User: How does this starting antibody Fv sit on its target, a Spo0A C-terminal domain-containing protein from Eubacteriales?

Target: MISTDINYSPAAVRRLLLNLGATPRYIGFDYVIHAINLSMENSQYLLSVTKELYPDVAKKYHTTIYSVERDIRTVITAIWKRNPGLLSQIAGYPLEKKPTVGEFIAIMREYLLYHQETEHLQCPKESSFCSRNTARL

Starting design: VH: DVQLKQSGPGLVQPSQSLSITCTVSGFSLTNYGVHWVRQSPGKGLEWLGVIRSLGEIYYNAAFISRLTISKDNSKSQVFFKMNSLQANDTGIYYCGRARLHTMMAYWGQGTSVTVSS VL: DIQMTQTTSSLSASLGDRVTISCRASQDIRNFLNWYQQKPDGTVKLLIYYANKLLSGVPSRFSGSGSGTDYSLTISNLEQEDIATYFCQQVASKPYTFGGGTKLEIK

Predicted structure:
Amino acid sequence: MISTDINYSPAAVRRLLLNLGATPRYIGFDYVIHAINLSMENSQYLLSVTKELYPDVAKKYHTTIYSVERDIRTVITAIWKRNPGLLSQIAGYPLEKKPTVGEFIAIMREYLLYHQETEHLQCPKESSFCSRNTARL
Amino acid sequence: DVQLKQSGPGLVQPSQSLSITCTVSGFSLTNYGVHWVRQSPGKGLEWLGVIRSLGEIYYNAAFISRLTISKDNSKSQVFFKMNSLQANDTGIYYCGRARLHTMMAYWGQGTSVTVSS
Amino acid sequence: DIQMTQTTSSLSASLGDRVTISCRASQDIRNFLNWYQQKPDGTVKLLIYYANKLLSGVPSRFSGSGSGTDYSLTISNLEQEDIATYFCQQVASKPYTFGGGTKLEIK
């Protein structure tokens, strides 16, 4: 028997992105939240990002696949600039370069599957754009 | 109730192949990767490879020529096959569930493998 | 490959003692280090990840510290169940190499 007990709050996705330095000022902020939520419901989206994930995000927000990809990439670039160390800690391995959209969503998804770990999240000491969060399981 | 149960032969003759099946429960292989590690008297613990949740496979380069890892998500099984075993391949072989890609938080019971002369 | 060195292969201590087990990497591993406990019966448990993060359910008498190339596992107030071999593992670069282990015995 395969268990798919995905026990996360949609609000946890928003909080995670805020801690990484993304804010609602980015057009892609809501796009990437929805993309992460879709991938949590069905991991097949990560095998077909361009053909299934982006179109479904674009449909929800009445925009184009190109705009979805571009605007999510802008959010990821902002996170990478502001908190690359924290992003690597969340990933569980060193990120040597900015992740692709698919890679970023996979990192977020796997972190959220472990959901009890937000209390162990630790900002790098020199990060100027990070808020520490402690959460109990 | 995360569990990894290992099966496979314990005694292998030189030059033969080792096959181990890791059957998992309490989680989906579409959500978590599985690592393989062995422990031997001469070399201690060695990381052998990983199959990730989305199907990507990474091998330790020292073993890549003779090691194959695969899985069947619907059967909750991960397969380990290593060819051309020699005496120094004697040891205990483990599968373990990844956490954040790189942590083996849950280990199988181990498969003791002896390569007889 | 990154080499991991645990120079102390065996340690003896008394119940209630505080012990520290060291682990050195051949290059900076940026805190991507796990600590494992292997009991005499062969069972292995993850204790600590990211150098100093305690896995849920692990007793608080275990702690990890260090940075760069030098890392430590500290066990305070030793208990009988802590008889085990302790391994560090770096996960900064493939292959994810382990230290040689430190066997802890209660005298």

Advisor: Every structure and binding effect here is a model's prediction, with nothing measured. H: and L: mark the heavy and light chains, each numbered sequentially; unprefixed residues are the target's.

CDR-H3 occupies the centre, against helical E110, Y111, Y114 and E117 and loop residues G92 and Y93. The light chain covers S88, Q89 and that loop, with L:R30 forming a salt bridge to E96. CDR-H1 meets R109, L113 and Y114, while H:L54 rests on L46 and L47.

User: What happens with H:T30I and H:N31L?

Advisor: In CDR-H1, H:T30 grazes S43 and R109, while H:N31 hydrogen-bonds to R109 and lies against L113. The pair scores below the template, meaning the best design so far. The pose shifts: both new residues meet L47, and H:L31 also meets L46. New hydrogen bonds reach E110 and Y114, but H:L54 loses both leucines and H:L100 loses Y111. The hydrophobic replacements may pull the loop away from a better position.

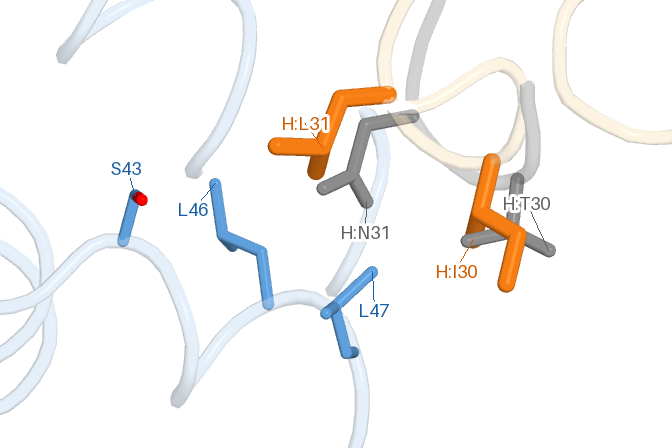
H:T30I and H:N31L near S43, L46 and L47, with the old binder overlaid on the new pose (old side chains gray, new orange, target blue). Here and below, any dashes link polar atoms that lie close in one sampled model; a bond that most other predictions lack is treated as absent in the text.

User: And H:T102R with L:Y50T?

Advisor: H:T102 in CDR-H3 hydrogen-bonds to the G92 backbone, and L:Y50 in CDR-L2 leans on Q89. This step is predicted to be strongly deleterious. No reliable pose emerges, so crowding by arginine and loss of aromatic packing are only possible explanations.

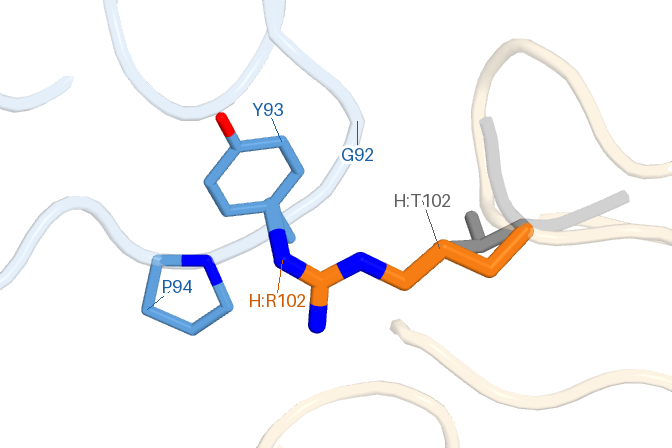
H:T102R beside G92, Y93 and P94.

User: What about L:F32H and L:Y49V?

Advisor: L:F32 in CDR-L1 covers S88, G92, Y93 and P94; framework residue L:Y49 brushes E117. The mutations are expected to reduce affinity greatly, and the binder's placement becomes uncertain. Smaller, more polar histidine may cover the loop poorly, though valine could also contribute.

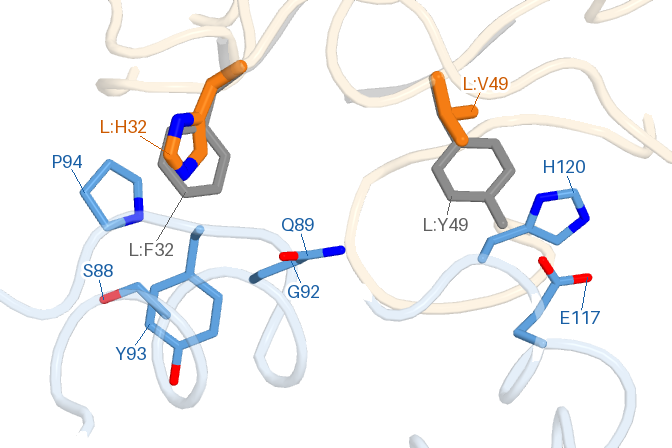
L:F32H and L:Y49V overlaid on the earlier pose, with S88, Y93, P94 and E117.

User: What does H:R99P do?

Advisor: H:R99 in CDR-H3 lies against Y114 and E117, with a backbone hydrogen bond to the former and a salt bridge to the latter. Proline is predicted to be neutral, so the template stays. Both bonds disappear, but in a shifted pose H:P99 and H:M103 contact Y114, which may compensate.

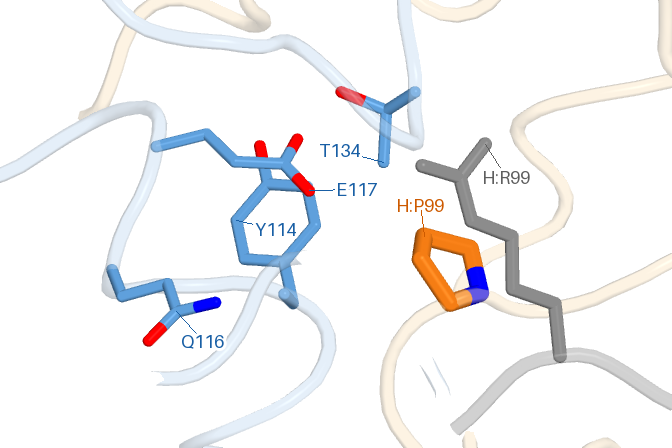
H:R99P near Y114 and E117.

User: How do H:L100F and L:V91I fare?

Advisor: H:L100 in CDR-H3 nestles against Y111 and Y114, while L:V91 in CDR-L3 skims Y93 and P94. The modelled interface deteriorates. Phenylalanine keeps both tyrosines and adds G92, isoleucine remains marginal, and the pose moves. The extra bulk may fit less comfortably.

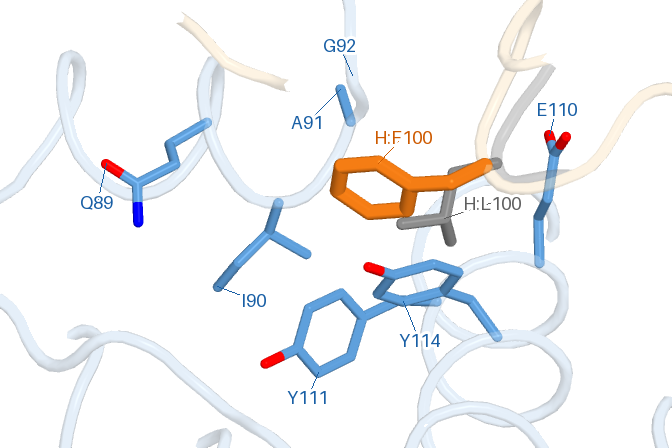
H:L100F among G92, Y111 and Y114.

User: And H:L100K with L:N52T?

Advisor: Again the leucine against Y111 and Y114 is replaced; L:N52 in CDR-L2 has no persistent contact. The combination is predicted to be harmful. Lysine retains the packing and adds a backbone hydrogen bond to Y114 and a salt bridge to E119. Partly burying its charge may cost more than these repay, although its effect is not isolated.

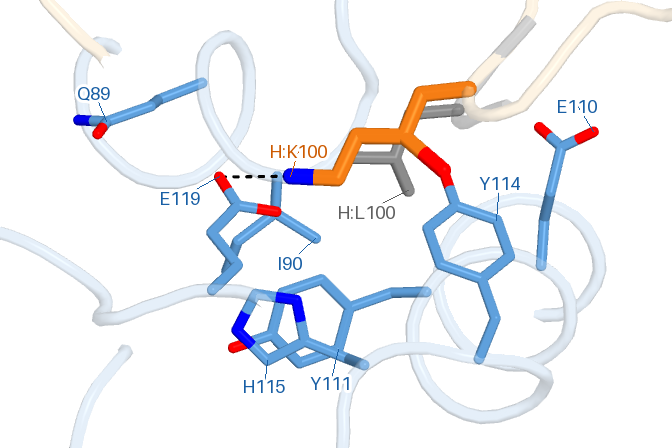
H:L100K with Y111, Y114 and E119.

User: What if H:R99P comes with L:F32W?

Advisor: The arginine engages Y114 and E117, and the phenylalanine spans S88, G92, Y93 and P94. This pair is expected to enhance affinity and becomes the template. Proline stays on Y114 and tryptophan keeps phenylalanine's partners, while H:L54 loses L47 and H:H101 loses E110. Since proline alone is neutral, tryptophan probably supplies the gain, perhaps by covering the loop more fully.

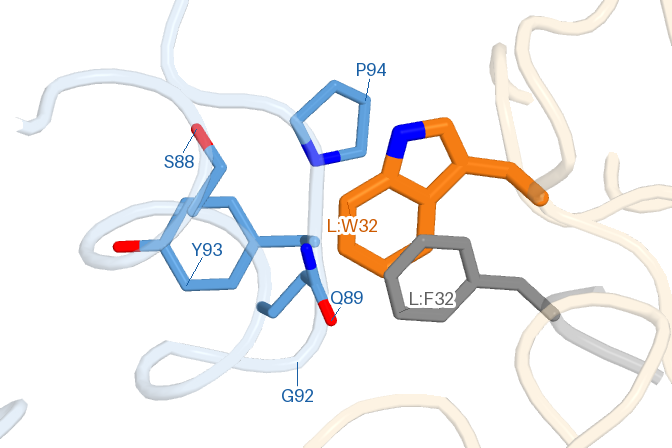
L:F32W against S88, G92, Y93 and P94.

User: What comes of H:T102I and L:L55N?

Advisor: H:T102 bonds to the G92 backbone, and L:L55 in CDR-L2 only grazes Y114. The variant scores below the template. Isoleucine contacts Y93 but lacks threonine's hydroxyl, while asparagine remains peripheral. The lost hydrogen bond is a plausible cause.

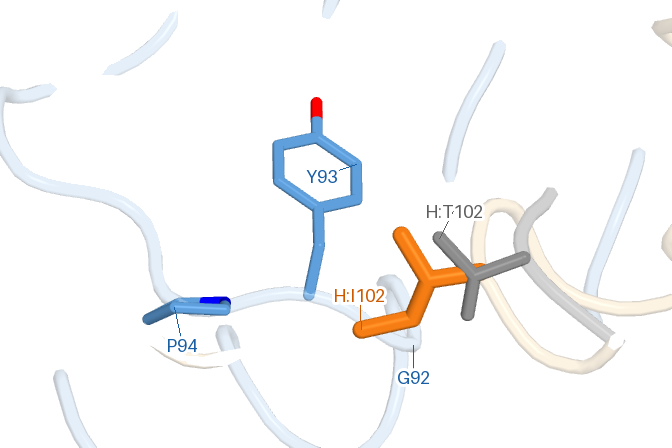
H:T102I beside G92 and Y93.

User: How about H:N31F?

Advisor: In this template, H:N31 hydrogen-bonds to R109 and the T4 backbone, and touches L113. The modelled interface deteriorates sharply. Phenylalanine lies against R109 and L113 without those bonds, and H:E56 approaches the similarly charged E103. Together with the leucine variant, this suggests the position needs a polar side chain.

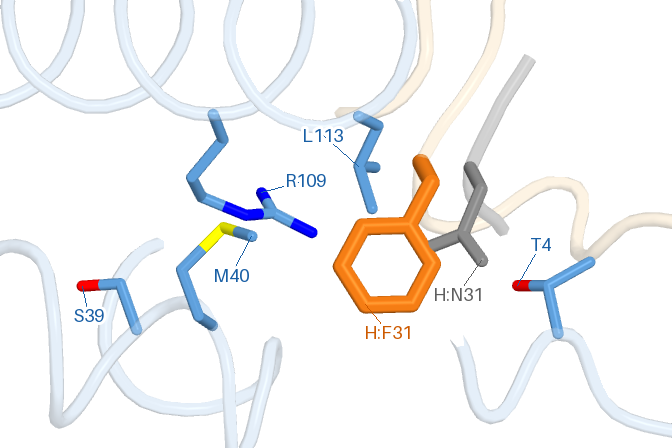
H:N31F near T4, R109 and L113.

User: And L:W32V with L:S56Y?

Advisor: L:W32 covers S88 and the G92 to P94 stretch; L:S56 in CDR-L2 lightly touches T118 and L121. The step is predicted to be very harmful, with no dependable pose. As with histidine, a smaller residue at L:32 may leave the loop uncovered, though both cases include a second mutation.

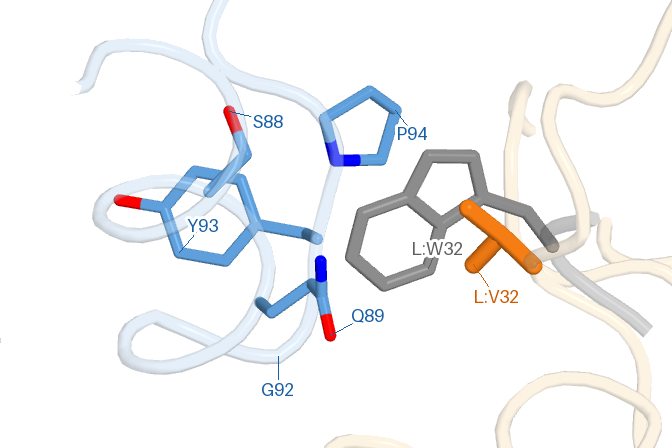
L:W32V overlaid on the earlier pose, near S88, G92, Y93 and P94.

User: What do H:H101K and L:Y50W do?

Advisor: H:H101 in CDR-H3 rests on Y93, and L:Y50 on Q89. Together the mutations are expected to reduce affinity. Both contacts persist, and lysine adds packing and a salt bridge with E110, so the contacts do not explain the decline.

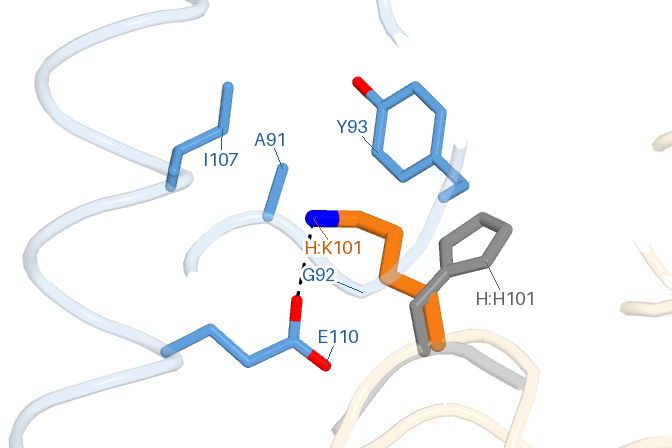
H:H101K with Y93 and E110.

User: What about H:A105D?

Advisor: H:A105 in CDR-H3 makes no lasting contact with the target. Aspartate is predicted to be beneficial and joins the template. It sits near E117, normally an unfavourable pairing of charges, while H:T102 gains packing against Y93. An indirect effect on loop shape is possible, but the cause is unclear.

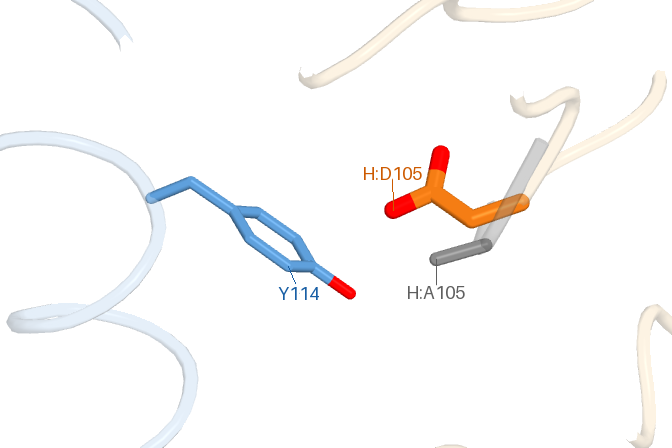
H:A105D shown with Y114.

User: And the reversal H:P99R?

Advisor: H:P99 sits against Y114. Restoring arginine scores below the template. It keeps Y114 and regains the E117 salt bridge, but H:M103 loses Y114. Proline may shape the loop to support that packing. Its advantage seems to depend on context, since the two residues are about equal in the starting design.

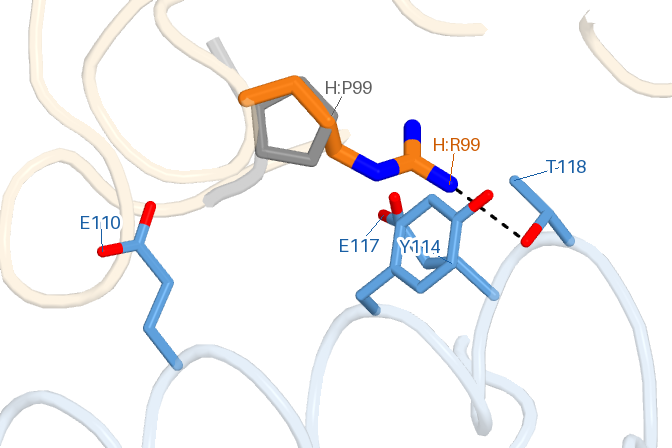
H:P99R near Y114 and E117.

User: How do H:S53N and H:H101F fare?

Advisor: H:S53 in CDR-H2 has no stable target partner, and H:H101 contacts Y93. The modelled interface improves, and both mutations are kept. Asparagine hydrogen-bonds to E110, phenylalanine stays on Y93, and H:Y32 gains packing with E110 and a hydrogen bond to the Y114 backbone. The new bonds, the more hydrophobic ring or both could be responsible.

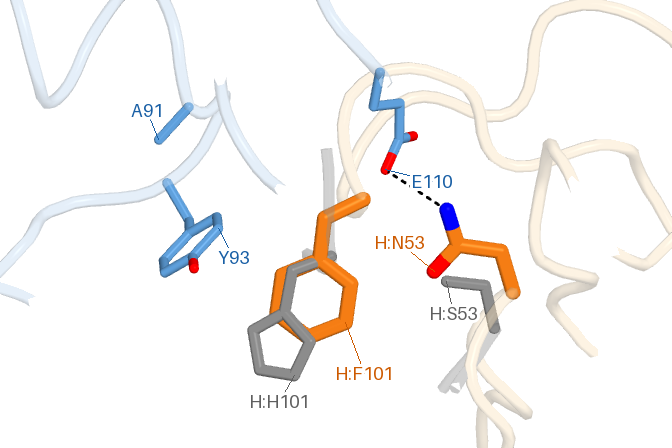
H:S53N and H:H101F with A91, Y93 and E110.

User: Which design is best overall, and what does this target want?

Advisor: The latest template, carrying H:S53N, H:R99P, H:H101F, H:A105D and L:F32W, scores far above the start and has a confidently predicted interface.

Final design: VH: DVQLKQSGPGLVQPSQSLSITCTVSGFSLTNYGVHWVRQSPGKGLEWLGVIRNLGEIYYNAAFISRLTISKDNSKSQVFFKMNSLQANDTGIYYCGRAPLFTMMDYWGQGTSVTVSS VL: DIQMTQTTSSLSASLGDRVTISCRASQDIRNWLNWYQQKPDGTVKLLIYYANKLLSGVPSRFSGSGSGTDYSLTISNLEQEDIATYFCQQVASKPYTFGGGTKLEIK

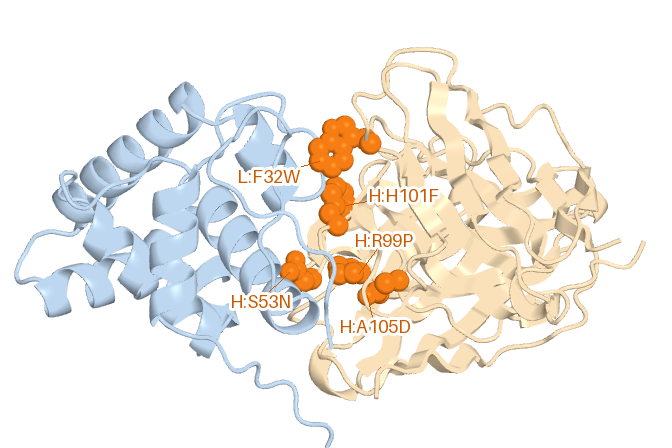
The final complex, with the target pale blue, the binder pale orange and side chains differing from the start as orange spheres.

The predictions favour aromatic cover from S88 to P94: tryptophan at L:32, phenylalanine at H:101 against Y93, and tyrosine at L:50 against Q89. Around Y111 and Y114 they favour nonpolar packing of moderate size, from H:L100, H:P99 and H:M103.

Compact polar side chains complete the fit, with H:N31 bonding to R109, H:N53 to E110 and H:T102 to the G92 backbone. H:Y32 engages E110 and Y114, and salt bridges join H:R97 to E117 and L:R30 to E96. Aspartate is favoured at H:105 despite the nearby negative charge.

The predictions argue against hydrophobic replacements at H:31 and, on evidence from paired mutations only, against shrinking L:32, replacing H:T102, or putting phenylalanine or lysine at H:100. An added salt bridge is not enough: the variants gaining one at H:99, H:100 or H:101 all score below their templates.